User: A helix-borne tryptophan meets several nanobody side chains at this site on a DUF4157 domain-containing protein from Bacteroidota.

The target sequence is: MKVKIKEKSLIAKMAAWYMGSKNIAIVFGKTIHLHGVNKNEFMAVEQWVNHELVHVRQYQRYGFFTFLAIYAIESLRKGYYNNRFEVEARIGETTGEKITIH

The starting nanobody is: QVQLVESGGGLVQPGGSLRLSCVASGFTFSDPNFRYVGWFRQAPGKEREGLSLISLEDASYTSYSDSVKGRFTISRDNAKNTVYLQMNSLKPEDTAVYYCVALKSGFLSSSIYWGQGTQVTVSS

Backbone model:
Amino acid sequence: MKVKIKEKSLIAKMAAWYMGSKNIAIVFGKTIHLHGVNKNEFMAVEQWVNHELVHVRQYQRYGFFTFLAIYAIESLRKGYYNNRFEVEARIGETTGEKITIH
Amino acid sequence: QVQLVESGGGLVQPGGSLRLSCVASGFTFSDPNFRYVGWFRQAPGKEREGLSLISLEDASYTSYSDSVKGRFTISRDNAKNTVYLQMNSLKPEDTAVYYCVALKSGFLSSSIYWGQGTQVTVSS
Repeated sequence: MKVKIKEKSLIAKMAAWYMGSKNIAIVFGKTIHLHGVNKNEFMAVEQWVNHELVHVRQYQRYGFFTFLAIYAIESLRKGYYNNRFEVEARIGETTGEKITIH
Repeated sequence: QVQLVESGGGLVQPGGSLRLSCVASGFTFSDPNFRYVGWFRQAPGKEREGLSLISLEDASYTSYSDSVKGRFTISRDNAKNTVYLQMNSLKPEDTAVYYCVALKSGFLSSSIYWGQGTQVTVSS
């Protein structure tokens, strides 16, 4: 699986501003967008990387637009914590596969 | 407003020990959006390096970087909203500013909070 990390991402900056955060990592397709945190700092936290990689795999499994739609529906029904895609990502924090990041 | 305040840094001889503490405010360790607390460090002239994390959901889950595994131990006390780093067998290369961190997760996203840092100096 090929995953891209984009530092100083405008998408991430807008997300950080919307959420009221100084920094963010946000997954959009196969790209992990960073703002206020650099690639080395993000990569230093294996559990953080593994969590976001599960989301990349979810995009690949369902397709970009389909995943966003089913994720949004799940979020409205269950909230963040009990969202099944977030539950899967939390499990993957400690059971994740090593992958090559480009 | 999330705040992380480190303490316990200082000067120590090689082979010595220090215990760092980090008191969190603005959230509690029971907050479901906060997944991990832990420690980074930054040695002079180097980038920040992740050291250790402890899960806020499952305190039995901890992780360590290879550079500190076996020498450093992370723990937490939920009643005090505090995370600790016990540092043993300290070496000159452990000299750095040590930062407390907290990892917050949200919808397809996450962010990291940093403390102000505490200096640890290992020198003869």

How do they fit together?

Reply: That tryptophan is target W48, numbering each chain sequentially rather than by an antibody scheme. The nanobody's CDR3 lies against it and pairs backbones with target A25 and V27. All structures and outcomes here are computed, not measured. Each mutant is built on and compared with the reference, the best design so far.

User: What happens with E57F and I112E in the nanobody?

Reply: E57 in CDR2 hydrogen-bonds to target Y81, while I112 in CDR3 touches target W48 and bonds through its backbone to target N23. The mutant ranks worse. E112 keeps those contacts, and F57 rests against Y81. The lost hydrogen bond or the charge beside W48 may be responsible.

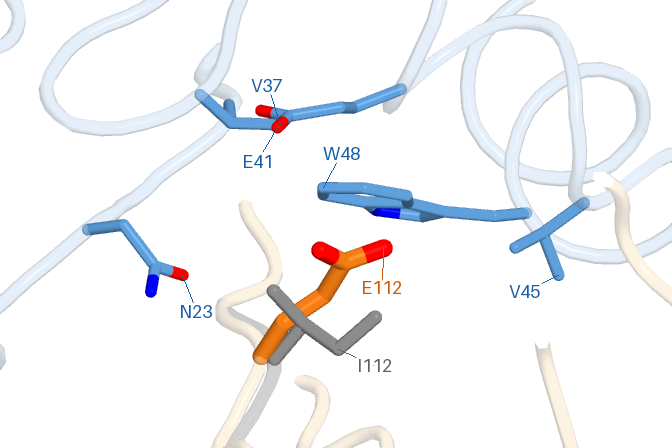
I112E is shown near target N23 and W48, with the old side chain gray, the new one orange and target residues blue. Each close-up shows one of several predicted models, with close polar atoms joined by dashes; the discussion ignores those that don't recur across predictions.

User: What about R35Y, G106A and I112M?

Reply: R35 in CDR1 forms a salt bridge with target E93 beside R90, G106 in CDR3 grazes target Y71, Y80 and E86, and I112 meets target N23 and W48. These mutations are predicted to diminish binding greatly. Y35 touches target H51 and E93, A106 brushes target M19 and Y80, and M112 keeps its partners. Losing the salt bridge or glycine's flexibility could explain it.

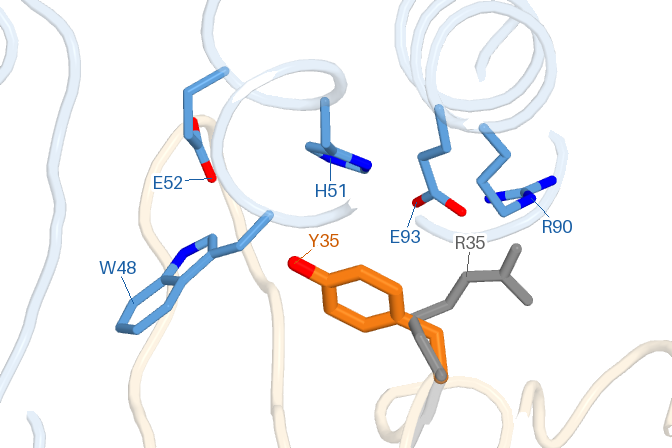
R35Y is shown with target H51, R90 and E93.

User: And L53I with L108D?

Reply: L53 in CDR2 touches target V45 and Q47. L108 in CDR3 nestles among target H55, F67 and Y71, its backbone bonding to V27, Y71 and E86. This pair ranks worse. I53 keeps its contacts, but D108 loses F67 and the bonds to V27 and E86. An aromatic pocket probably compensates poorly for stripping water from aspartate.

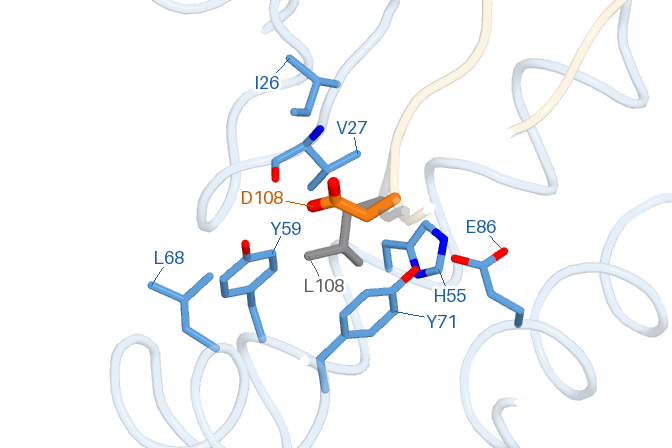
L108D is shown with target V27, H55 and Y71.

User: How do N33W and S110E fare?

Reply: N33 in CDR1 skims target Y80. S110 in CDR3 pairs backbones with target A25 and hydrogen-bonds to target W48 and E52. The mutations are predicted to diminish binding. W33 leans on Y80 and E110 bonds to target H51, but the new carboxylate lies near target E52 and E93, which likely repel it.

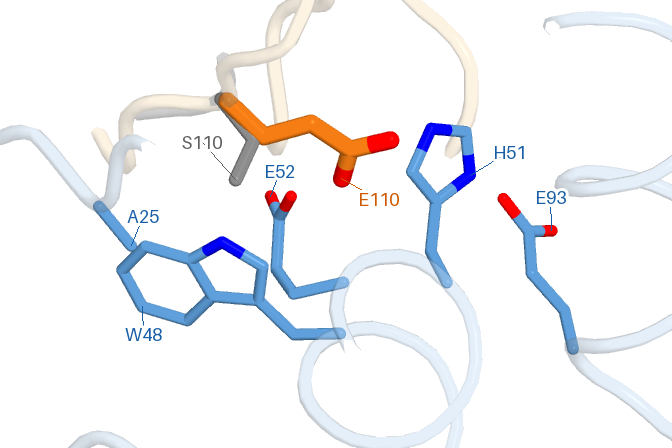
S110E is shown with target H51, E52 and E93.

User: What does S109A do?

Reply: S109 in CDR3 lies against target strand residues I24 and I26. The ranking is about the same, so serine stays. A109 touches target M19 and I26, suggesting that the hydroxyl is dispensable.

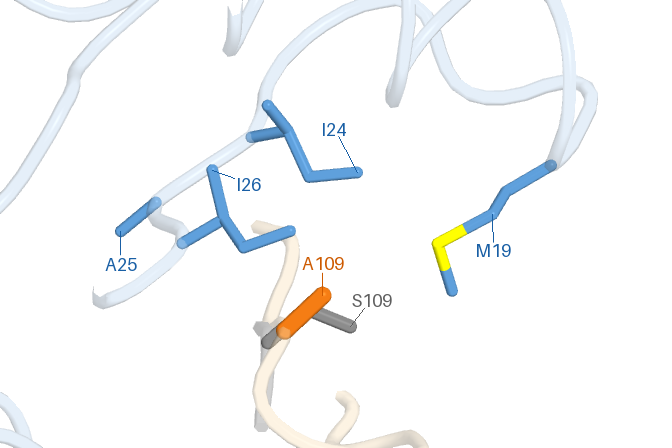
S109A is shown with target M19, I24 and I26.

User: And K104R?

Reply: K104 in CDR3 has no lasting target contact. Predicted binding is essentially unchanged. R104 only grazes target M19, presumably too lightly to matter.

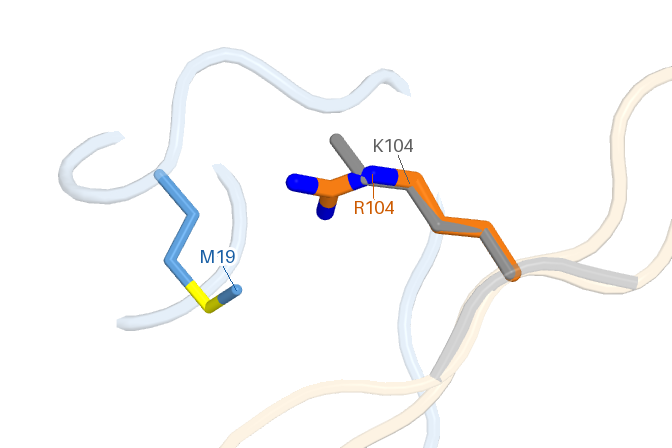
K104R is shown with target M19.

User: What about E57F with I112R?

Reply: E57 bonds to target Y81, and I112 meets target N23 and W48. This mutant ranks worse. R112 adds contact with target E41, while F57 hardly reaches Y81. Both mutants containing E57F fall behind, which casts suspicion on it without isolating it.

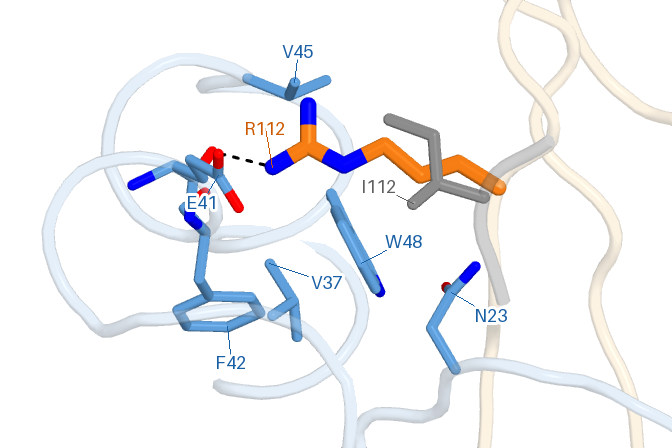
I112R is shown with target N23, E41 and W48.

User: And I112L alone?

Reply: I112 has its side chain on target W48 and its backbone bonded to target N23. The mutant ranks about level, leaving the starting design as the reference. Leucine preserves both contacts, so either hydrophobic shape seems acceptable.

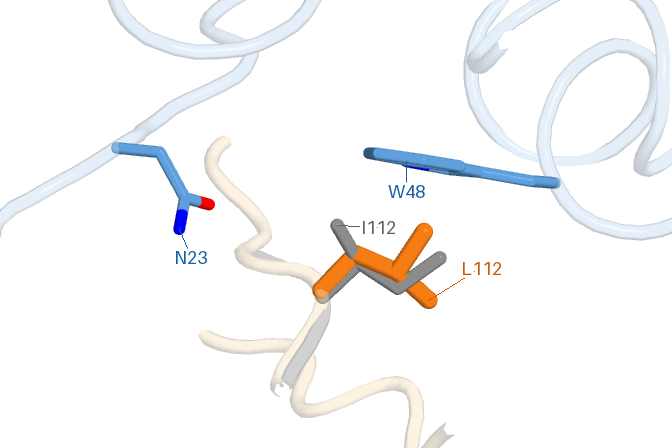
I112L is shown with target N23 and W48.

User: What follows from P32K, S105G and S110W?

Reply: P32 in CDR1 touches target Y81, S105 in CDR3 brushes target H51 and Y80, and S110 bonds to target A25, W48 and E52. Together the mutations are predicted to boost binding, and all enter the reference.

K32 still touches Y81, and G105 skims Y80. W110 keeps the A25 pairing, spreads across target Q47, W48, H51 and E93, and hydrogen-bonds to H51. Its large, uncharged ring plausibly fills space that serine leaves empty, though this mutant cannot apportion the credit.

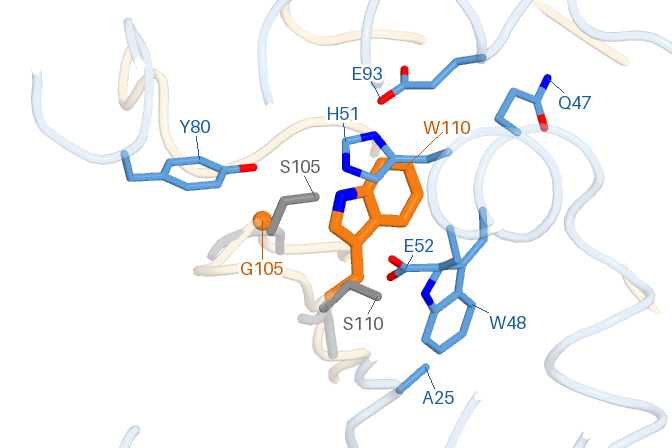
S110W and S105G are shown with target W48, H51, Y80 and E93.

User: How about Y113F?

Reply: Y113 in CDR3 lightly touches target G20 and S21. The mutant ranks better and becomes the reference. F113 merely grazes S21, so its own contacts do not explain the gain. Elsewhere, nanobody W110 gains a hydrogen bond to target Y80, and nanobody R35 trades its salt bridge for contact with target Y81.

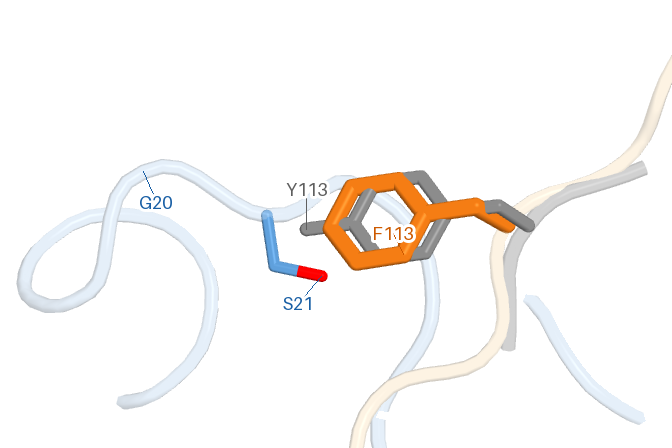
Y113F is shown with target G20 and S21.

User: What does L103W do?

Reply: L103 in CDR3 rests on target W48. The ranking hardly moves, and leucine stays. W103 also reaches target V45, but nanobody framework residue F40 loses target A44, perhaps offsetting the addition.

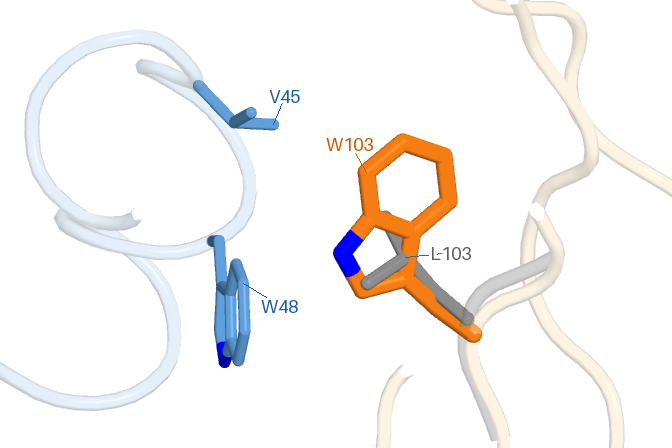
L103W is shown with target V45 and W48.

User: And K32Y with G106W?

Reply: K32 touches target Y81, while G106 skims target M19, Y71, Y80 and E86. The pair is predicted to diminish binding. Y32 keeps Y81 and W106 settles against M19, but nanobody W110 loses its bond to target H51. Replacing glycine may distort the loop, although neither mutant at 106 changes that position alone.

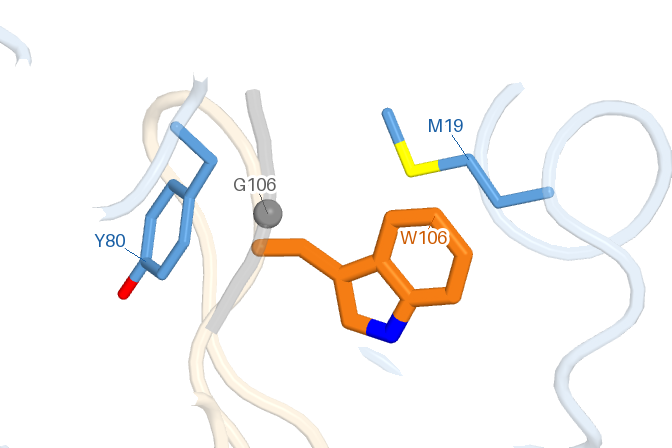
G106W is shown with target M19 and Y80.

User: What about the reversion G105S?

Reply: G105 makes only glancing contact with target Y80. Restoring serine ranks far worse. S105 presses against Y80 and hydrogen-bonds to it, while nanobody W110 loses its own bond there. This isolates glycine's value in the current reference: it probably supplies room or a backbone shape that the loop needs.

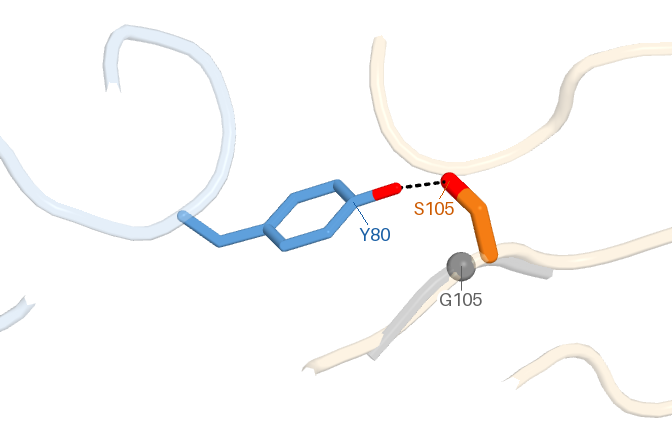
G105S is shown with target Y80.

User: And R35I?

Reply: R35 now lies against target Y81, near positively charged target R90. Isoleucine is predicted to diminish binding. It touches target Y80 instead, and removing the like charges brings no net benefit. A long, polar side chain may suit this partly charged surface better.

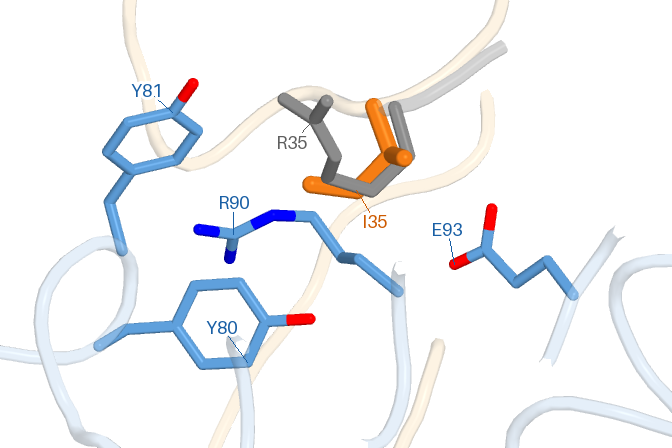
R35I is shown with target Y80, Y81, R90 and E93.

User: How does L56V with G105S compare?

Reply: L56 in CDR2 has no persistent target partner, and G105 brushes target Y80. The mutant ranks worse. V56 also lacks a partner, while S105 again bonds to Y80 in place of nanobody W110. Serine is the likely cause, given its effect alone.

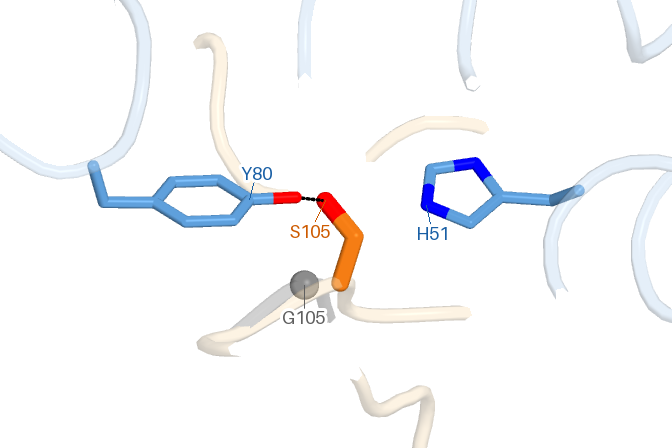
G105S is shown with target H51 and Y80.

User: What about Y61H and W110Y?

Reply: Y61 in CDR2 touches target Q47 and T94. W110 covers target Q47, W48, H51 and E93, its side chain bonding to H51 and Y80. These mutations are predicted to diminish binding sharply. H61 has no stable contact. Y110 bonds to E93 but gives up Q47 and the bonds to H51 and Y80. Smaller rings may cover too little surface at either position.

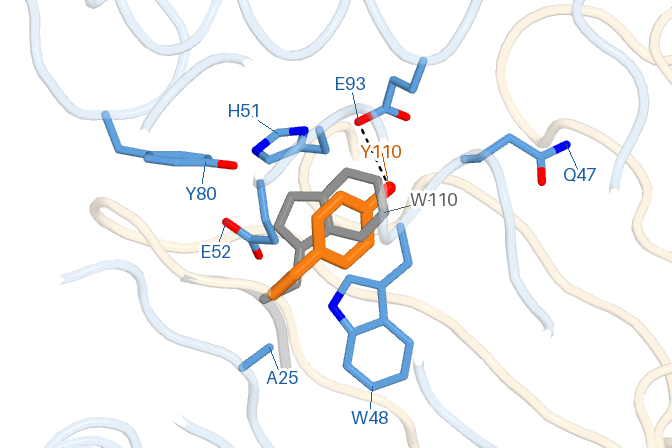
W110Y is shown with target Q47, W48, H51 and E93.

User: And G105M, F107V and L108W together?

Reply: Along CDR3, G105 skims target Y80, F107 touches target Y71 and A72, and L108 sits among target H55, F67 and Y71. The mutant ranks far worse. M105 reaches target Y80 and R90, and V107 shifts to Y80. W108 meets target I26, L68 and Y71 but loses the backbone pairing with target V27. The loop apparently sits differently, and any of these mutations could contribute.

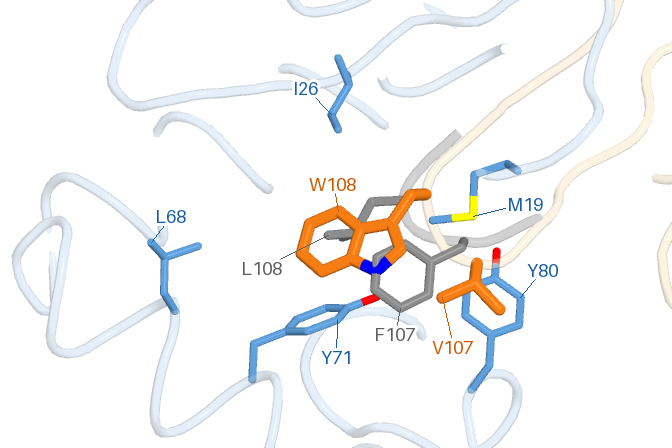
L108W and F107V are shown with target I26, L68, Y71 and Y80, with the old binder overlaid on the new pose.

User: What do Y36V and D58N do?

Reply: Y36 in CDR1 touches target Q47 and E93, hydrogen-bonding to the latter, while D58 in CDR2 has no regular contact. The pair is predicted to boost binding and joins the reference. V36 keeps Q47, N58 remains unengaged, and nanobody R35 regains its salt bridge with E93. Valine may make room for that bridge, or removing a negative charge may help near this acidic surface.

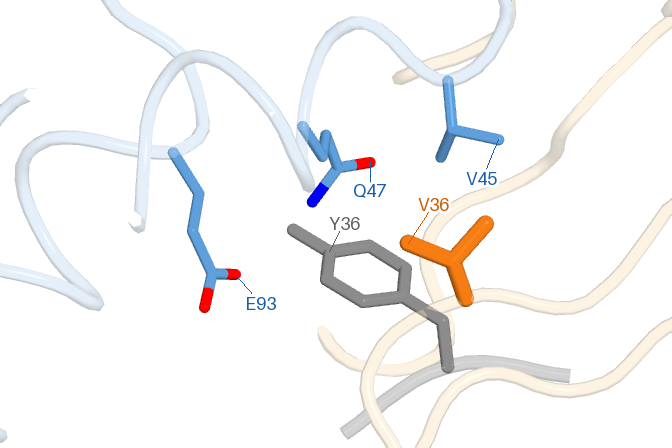
Y36V is shown with target V45, Q47 and E93.

User: And S111K?

Reply: S111 in CDR3 hydrogen-bonds to target S21. Lysine ranks worse, so serine stays. K111 touches S21 without the bond, suggesting that a short polar group fits better.

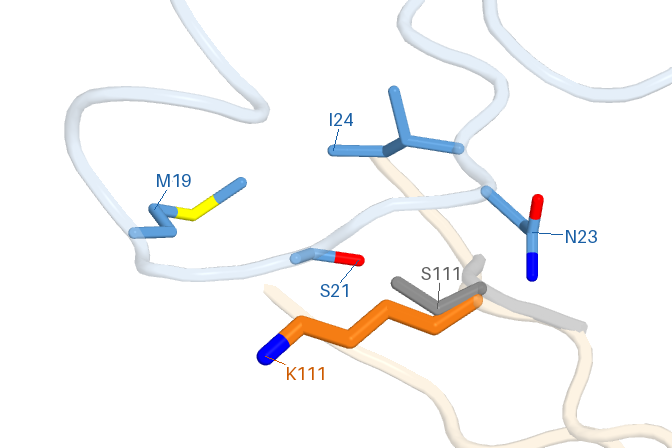
S111K is shown with target S21 and N23.

User: Which design is best overall?

Reply: The reference carrying P32K, Y36V, D58N, S105G, S110W and Y113F ranks far better than the start, with a confidently predicted interface.

Its sequence is: QVQLVESGGGLVQPGGSLRLSCVASGFTFSDKNFRVVGWFRQAPGKEREGLSLISLENASYTSYSDSVKGRFTISRDNAKNTVYLQMNSLKPEDTAVYYCVALKGGFLSWSIFWGQGTQVTVSS

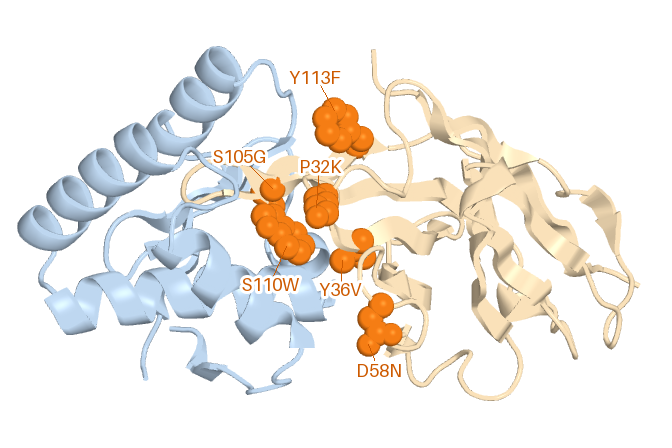
The final complex shows the target in pale blue and the binder in pale orange, with side chains that differ from the start as orange spheres.

User: What does this target want from a binder?

Reply: The predictions favor a CDR3 whose backbone at 108, 110 and 112 pairs with target V27, A25 and N23. Its side chains supply hydrophobic cover: F107 and L108 around target Y71, and L103, W110 and isoleucine or leucine at 112 around target W48. Glycine at 105, serine at 111 and phenylalanine at 113 each have support from a single mutation.

Outside that loop, the favored design sets R35 against target E93, V36 and Y61 against target Q47, and framework F40, E47 and R48 along the target stretch from N40 to V45.

The predictions argue against adding a side chain at 105, isoleucine at 35 or lysine at 111. More tentatively, because the evidence comes from combined mutations, they discourage acidic residues at 108, 110 and 112, phenylalanine at 57, and replacing G106.